Designing a minibinder against an archaeal ferredoxin

The target is ferredoxin from Candidatus Woesearchaeota archaeon.

Target sequence: MPRYKITYDKEKCIGAMTCVANSPDSWEYDGDRKVNLKGAVFNKETQKYELIIESNDDRFEKDMDAATGCPVDGVIKIERLDD

Starting binder sequence: SFEKEFAKKVAKLANNEDFREKVKKAKDEDEQEEVLRELTEIIKEFVAKEFSDEEQMLKAFKIAGKIIKELKNA

Predicted starting complex, target first:
């Protein structure tokens, strides 16, 4: 099963909502202008949100689509962590 | 046809001459992001007015995102 880390730079998010459209299981509207990565933890050193997911290939593909579909570079990064 | 007509409306909003000029004139990445954020807010208001169905709104955002990315890279 894929195990991967999603890193989300909310400061750079422009609010295009493409990540919610591509991966609604992982992303949700934050109630204002941007989005939140469900279950993510804020990393004070990097100033980015981080989430480690172990799931199926379908969700991994959707999360990859969310990362590549974002209009601004560097907002969403996915790093494969498989043992 | 329905999706085709929607895509035309979103493309027209995203390819507005003023935004194309503002993106070209942006001096750095921060200024470019602010222009794209302004365009994004306009598109979001349009989508909210045109659609009440979440599935249709999400499809609209996928199309808009591709168009915004194309504008940024043009």
């Amino acid at each position: 099963m894929p195990r991967y880390k999603i890193t989300y730079d909310k400061e750079k998010c422009i609010g295009a909502m493409t990540c919610v459209a591509n991966s609604p299981d992982s992303w949700e509207y934050d109630g204002d202008r941007k989005v939140n990565l469900k279950g993510a933890v804020f990393n004070k050193e990097t100033q980015k949100y981080e989430l480690i997911i172990e799931s199926n290939d379908d969700r991994f593909e959707k999360d990859m689509d969310a990362a590549t579909g974002c209009p601004v570079d560097g907002v969403i990064k996915i790093e494969r962590l498989d043992d | 046809s329905f999706e085709k007509e929607f895509a035309k409306k979103v493309a027209k909003l995203a390819n507005n001459e003023d935004f194309r000029e503002k993106v070209k004139k942006a001096k750095d990445e921060d200024e470019q992001e602010e222009v794209l954020r302004e365009l994004t807010e306009i598109i979001k208001e349009f989508v909210a007015k045109e659609f009440s169905d979440e599935e249709q709104m999400l499809k609209a955002f996928k199309i808009a995102g591709k168009i915004i990315k194309e504008l940024k890279n043009a």

All structures here are computer models, and every effect on binding is predicted from them rather than measured.

What happens on changing the binder's lysine 72 to serine, in helix 4? The mutation is predicted to be harmless. Lys72 forms a salt bridge with the target's Asp73 and a hydrogen bond to the backbone of its Pro71, whereas the short serine only grazes that proline. Those polar links therefore seem to add little. With nothing gained, the starting design remains the reference, the best design so far, on which each variant is built.

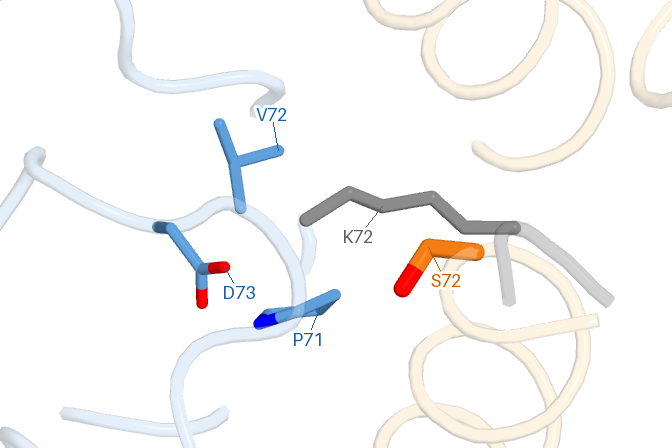
Lysine 72 to serine, with the old side chain in gray, the new one in orange and the target's Pro71, Val72 and Asp73 in blue. Dashes in these pictures mark polar contacts in a single prediction; the description keeps to bonds found in a majority of the models.

How does lysine 44 to isoleucine, in helix 3, fare? It is predicted to be harmful and is dropped. Lys44 donates hydrogen bonds to the target backbone at Gly15 and Arg33. An isoleucine side chain cannot do this, which may explain the loss, although the variant's pose is too uncertain to interpret.

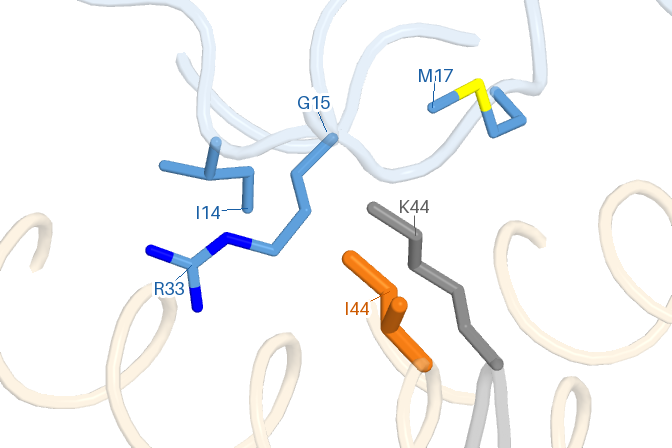
Lysine 44 to isoleucine, beside the target's Ile14, Gly15, Met17 and Arg33.

What about glutamate 33 to tyrosine, also in helix 3? This is predicted to be helpful, and the variant becomes the reference. Glu33 forms a salt bridge with the target's Lys12 and rests against its Val72. Tyr33 instead lies along target residues Lys12, Cys13 and Ile14, hydrogen bonding to the Cys13 backbone and to Lys34. A broad ring with a polar tip appears to suit this partly hydrophobic loop surface.

There are costs elsewhere: the binder's Leu58 leaves target Val20, its Lys72 loses the bond to target Pro71, and its Arg37 nears the like charge of target Arg33.

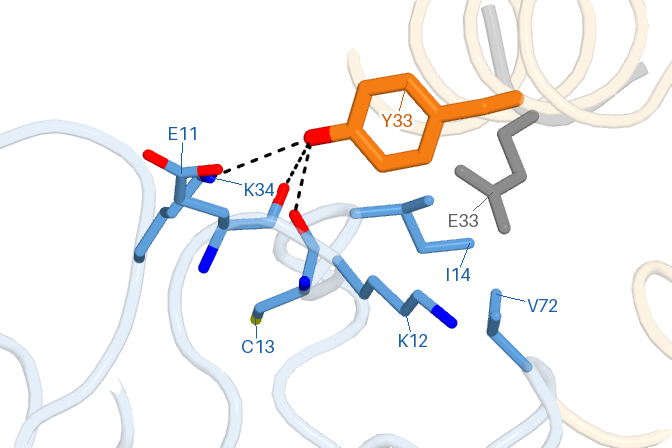
Glutamate 33 to tyrosine, with target residues including Lys12, Cys13, Ile14 and Lys34.

What comes of lysine 62 to tyrosine, in helix 4? The mutation is predicted to be harmful, so lysine stays. Lys62 lies against Ala21 and Asn22 on a target helix. A flexible chain may fit there more easily than a rigid ring, but the model gives no reliable placement for the variant.

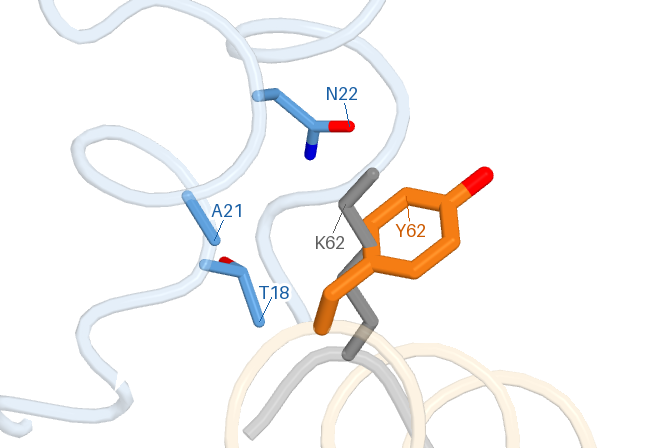
Lysine 62 to tyrosine, near the target's Thr18, Ala21 and Asn22.

And leucine 58 to isoleucine together with phenylalanine 61 to leucine? This helix 4 pair is predicted to be harmful and is not kept. Ile58 preserves the contact with the target's Ala21, but where Phe61 sits against target Met17, Leu61 only brushes Ala16, Met17 and Thr18. Losing the ring's packing is a plausible cause, though the two mutations are not separated.

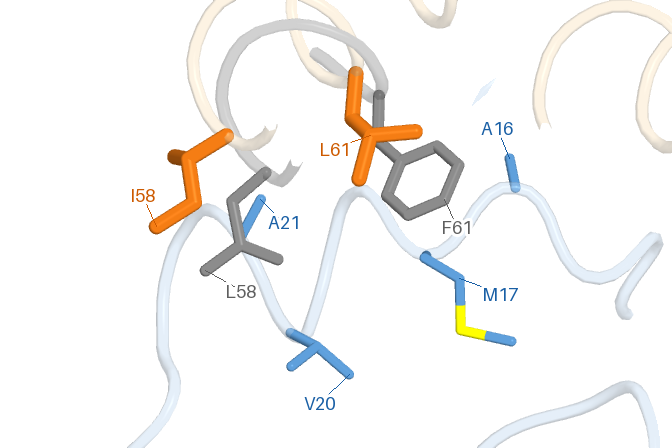
Leucine 58 to isoleucine and phenylalanine 61 to leucine, with the target's Ala16, Met17, Val20 and Ala21.

What is the effect of methionine 57 to arginine, in helix 4? It is predicted to be helpful, and Arg57 joins Tyr33 in the reference. Neither side chain makes a lasting contact with the target. Elsewhere, the binder's Arg37 gains a hydrogen bond to the backbone of target Ile14, so the benefit may be indirect.

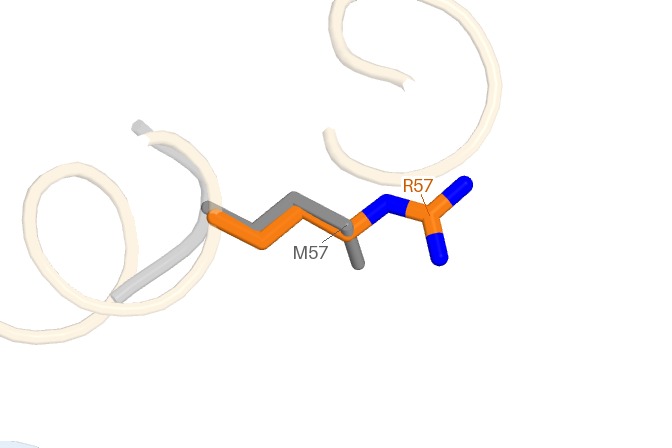
Methionine 57 to arginine, with no target residue near enough to show.

Suppose helix 3 takes both glutamate 45 to alanine and alanine 48 to phenylalanine? The combination is predicted to be harmful and is set aside. Neither position engages the target before or after. The binder's Thr40 gains contact with target Ile14, but its Leu36 loses packing on that residue, its Arg37 loses the bond to the Ile14 backbone, and its Tyr33 loses the bond to target Lys34. The helix may be seated a little differently.

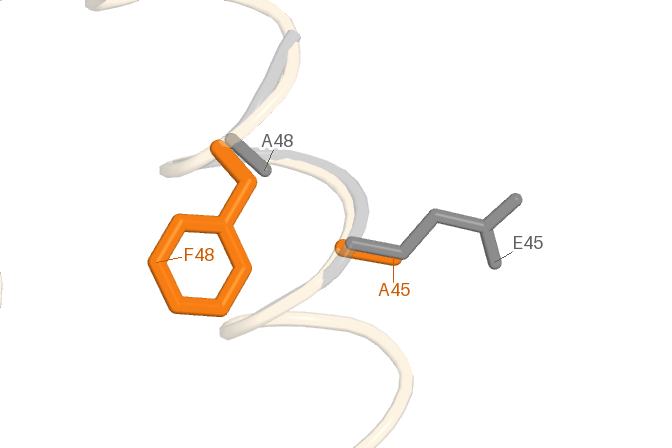
Glutamate 45 to alanine and alanine 48 to phenylalanine, with no target residue in range.

How do asparagine 15 to aspartate, in helix 1, and aspartate 28 to serine, in a loop, perform together? They are predicted to be harmful, and the reference stands. Neither site has a steady target contact in either form. The binder's Arg37 loses both its packing and its hydrogen bond at target Ile14, while its Thr40 picks up contact there. How the mutations would cause this is unclear.

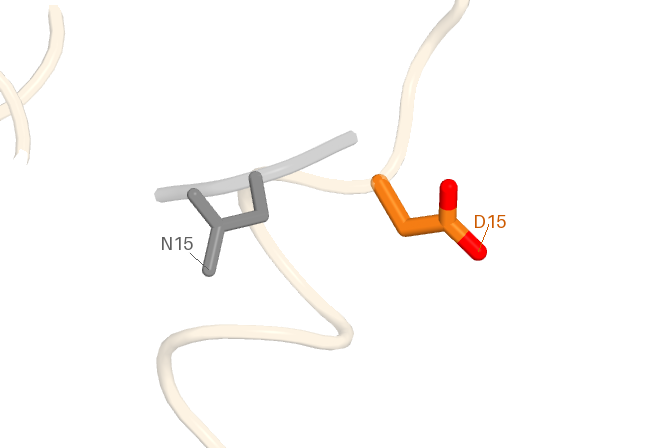
Asparagine 15 to aspartate, with the old binder overlaid on the new pose and no target residue close enough to draw.

What follows from lysine 44 to arginine, in helix 3, with isoleucine 68 to methionine, in helix 4? The variant is predicted to be harmful and is discarded. Arg44 keeps the backbone bonds to the target's Gly15 and Arg33, but gives up lysine's packing on target Met17 and brings its charge close to Arg33. Met68 touches target Pro71, as isoleucine does.

The binder gains some contacts, including a salt bridge from its Glu41 to target Arg33. However, its Tyr33 and Arg37 lose their bonds to target Lys34 and Ile14, respectively, and its Leu36 leaves Ile14. This variant alone cannot show which mutation is responsible.

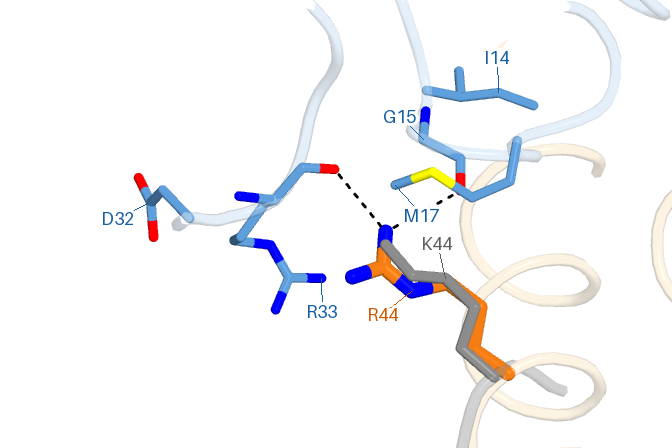
Lysine 44 to arginine, among the target's Ile14, Gly15, Met17, Asp32 and Arg33.

What does isoleucine 68 to methionine do alone? It too is predicted to be harmful, so Ile68 stays. Contact with target Pro71 persists, and the binder's Lys69 and Lys72 gain contacts at target Cys70 and Pro71. Yet the same contacts of binder Tyr33, Leu36 and Arg37 disappear. The compact, branched isoleucine may position the binder better than a longer, flexible chain does.

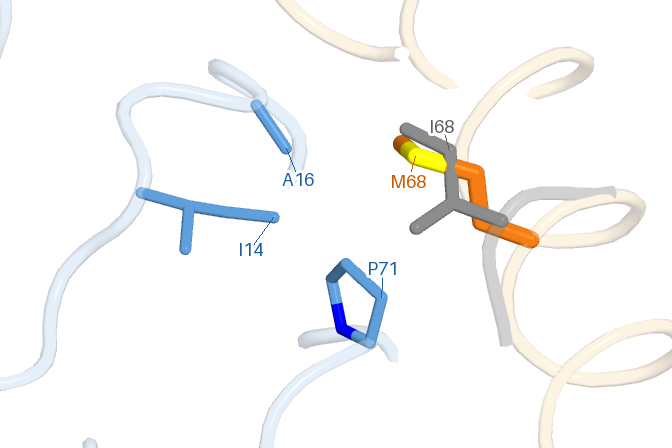
Isoleucine 68 to methionine, with the target's Ile14, Ala16 and Pro71.

What about glycine 65 to histidine, in helix 4? This is predicted to be very harmful, and glycine is retained. Gly65 scarcely meets the target's Thr18 and Pro71, while His65 presses on both and on Ala16. Despite other new contacts, the binder again loses the Tyr33 bond to target Lys34 and part of its hold on target Ile14. The ring probably acts as a wedge where glycine lets the helix approach closely, so more contact need not mean a better fit.

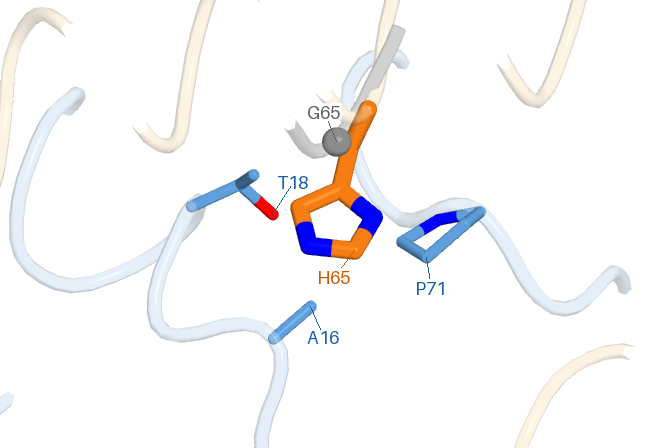
Glycine 65 to histidine, beside the target's Ala16, Thr18 and Pro71.

How does the design respond to valine 23 to phenylalanine, in helix 2? The change is predicted to be harmless, but brings no clear gain and is not adopted. Neither residue is in steady contact with the target. The binder's Lys72 regains its backbone bond to target Pro71, which again seems to matter little.

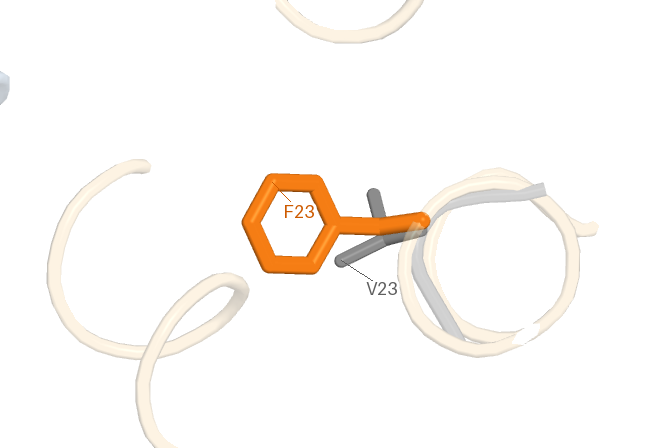
Valine 23 to phenylalanine, too far from the target for any of its residues to appear.

What happens with leucine 36 to arginine, in helix 3? It is predicted to be harmful, leaving the reference unchanged. Leu36 makes a hydrophobic contact with the target's Ile14, whereas Arg36 merely skims Ile14 and Pro71. The bonds from binder Tyr33 to target Lys34 and from binder Arg37 to target Ile14 also go. A long, charged side chain seems poorly matched to this nonpolar patch.

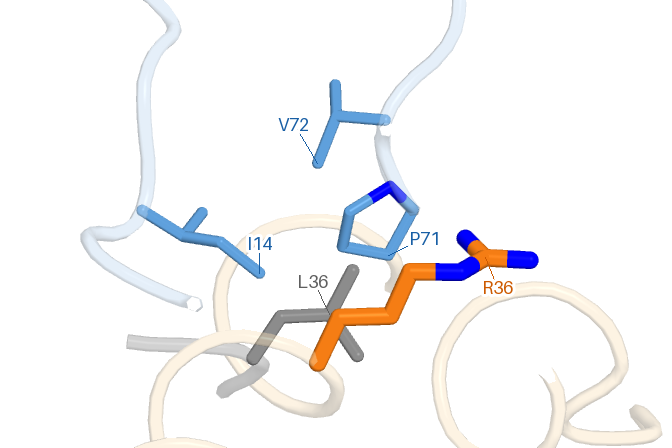
Leucine 36 to arginine, near the target's Ile14, Pro71 and Val72.

What if leucine 58 to glutamine accompanies phenylalanine 61 to leucine? The pair is predicted to be harmful and is dropped. Gln58 still reaches the target's Ala21, but Leu61 again has little purchase on target Met17, and the binder's Lys44 loses its bond to the backbone of target Arg33. Both Leu61 variants fall behind, which casts suspicion on the missing ring without clearing the changes at position 58.

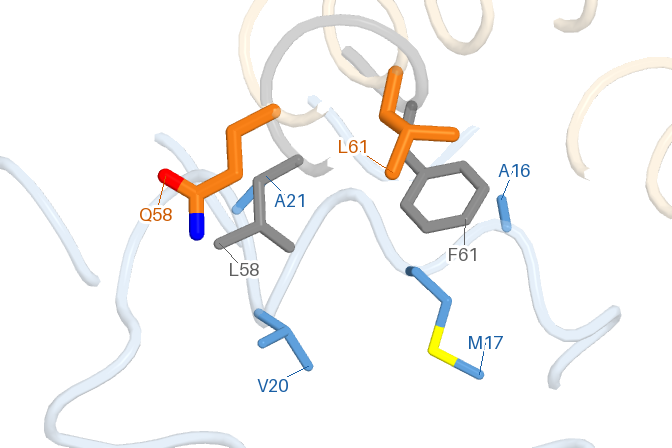
Leucine 58 to glutamine and phenylalanine 61 to leucine, with the target's Ala16, Met17, Val20 and Ala21.

How does lysine 62 to tyrosine fare alongside lysine 69 to methionine? These helix 4 mutations are predicted to be very harmful, and both lysines stay. Tyr62 touches the target's Asn22 but no longer its Ala21. Met69 keeps the packing on target Pro71 but lacks the amino group that bonds to the backbone of target Thr68.

The binder's Tyr33 also trades its bonds to target Cys13 and Lys34 for one to the Lys12 backbone, and its Leu36 leaves target Ile14. Tyr62 alone does less harm in an earlier reference, suggesting that Met69 adds to the damage.

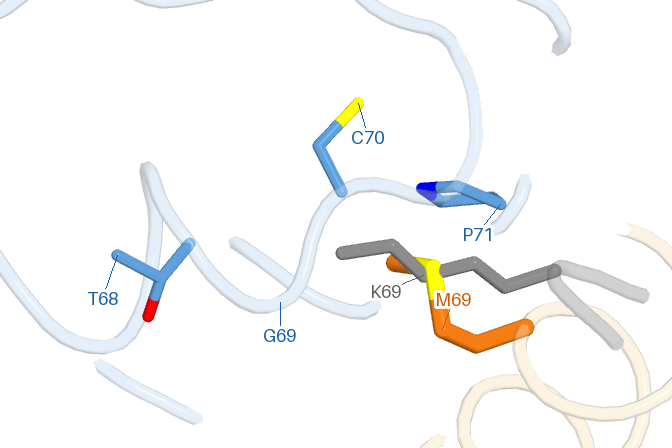
Lysine 69 to methionine, beside the target's Thr68, Gly69, Cys70 and Pro71.

And phenylalanine 61 to isoleucine with lysine 69 to glutamate? This variant is also predicted to be very harmful and is rejected. Ile61 keeps contact with the target's Met17 and adds its Thr18. Glu69 still lies on target Pro71, but loses the Thr68 bond and places a negative charge near target Asp73. The binder's Arg37 also lets go of target Ile14. Charge repulsion is a likely contributor, though neither mutation is tested alone.

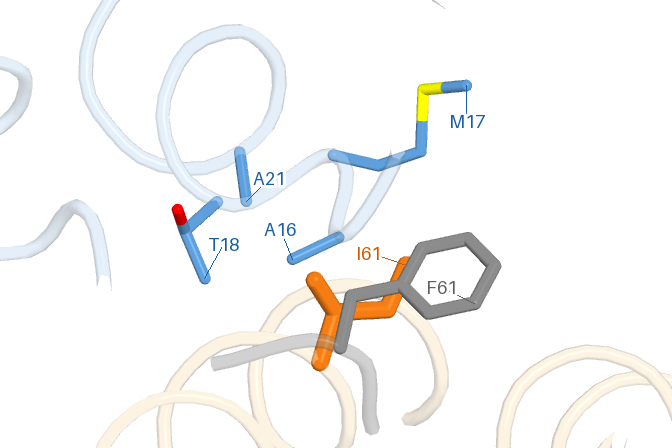
Phenylalanine 61 to isoleucine, with the target's Ala16, Met17, Thr18 and Ala21.

What results from alanine 14 to isoleucine, in helix 1, plus phenylalanine 61 to tyrosine? Together they are predicted to be helpful, and both enter the reference. Binder position 14 has no steady target contact either way, and Tyr61 rests on target Met17 as phenylalanine does. This fits a preference for an aromatic ring against methionine, but the contacts do not explain the gain or show which mutation supplies it.

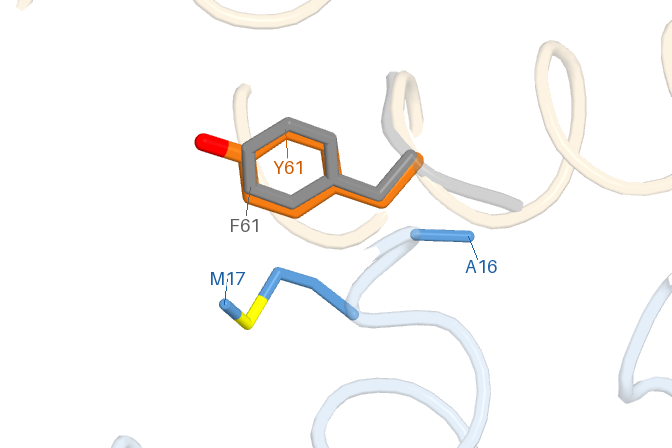
Phenylalanine 61 to tyrosine, next to the target's Ala16 and Met17.

What about lysine 25 to asparagine, in helix 2, with alanine 74 to glutamine, at the binder's C terminus? The pair is predicted to be helpful and is carried forward. Neither site holds on to the target before or after, although the binder's Tyr33 gains a hydrogen bond to the backbone of target Glu11. The effect is presumably indirect and cannot be assigned to either mutation.

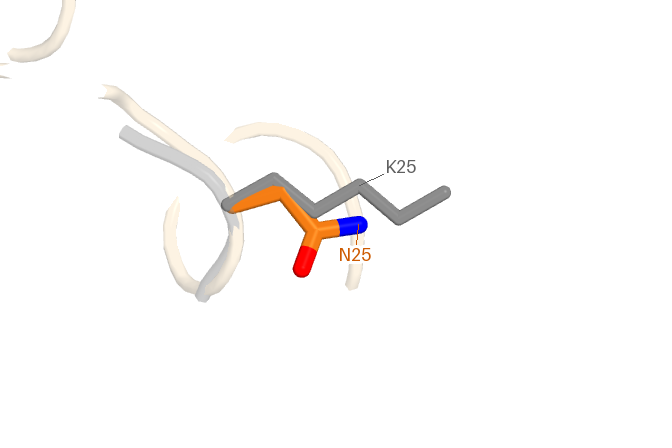
Lysine 25 to asparagine, with no target residue close enough to include.

Which design comes out best overall? It is this last reference, predicted to be far better than the start. It carries alanine 14 to isoleucine, lysine 25 to asparagine, glutamate 33 to tyrosine, methionine 57 to arginine, phenylalanine 61 to tyrosine and alanine 74 to glutamine, and its interface is modelled with confidence.

Final binder sequence: SFEKEFAKKVAKLINNEDFREKVKNAKDEDEQYEVLRELTEIIKEFVAKEFSDEEQRLKAYKIAGKIIKELKNQ

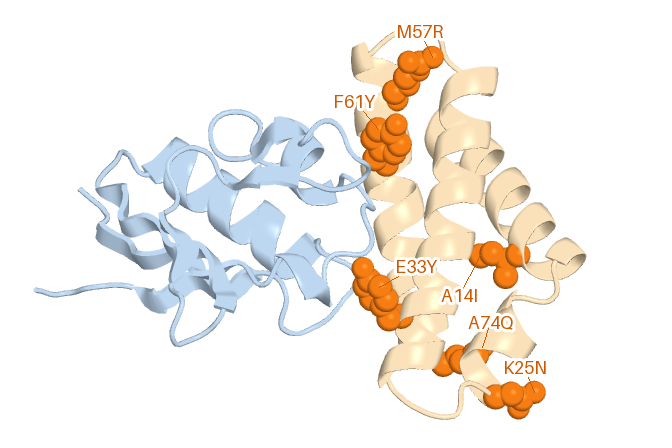
The whole final complex, with the target in pale blue, the binder in pale orange and the side chains that differ from the start as orange spheres.

What does this target want from a binder? The predictions favor an interface carried by helices 3 and 4. On helix 3, they favor tyrosine at 33 to pack and hydrogen bond along the target's Glu11 to Ile14 and reach its Lys34. Hydrophobic Leu36 and the long Arg37 cover target Ile14, while Lys44 donates hydrogen bonds to the target backbone at Gly15 and Arg33.

On helix 4, they favor an aromatic ring at 61 against target Met17, Leu58 and Lys62 around target Ala21, and tiny glycine at 65. Ile68 and Lys69 lie on target Pro71, with the lysine also bonding to the backbone of target Thr68. Position 72 tolerates serine, and changes outside the interface can tip the result either way. The predictions argue against bulk at binder position 65, charge at 36, isoleucine at 44, tyrosine at 62 and methionine at 68. On the evidence of paired mutations only, they also disfavor removing the ring at 61 or the positive charge at 69.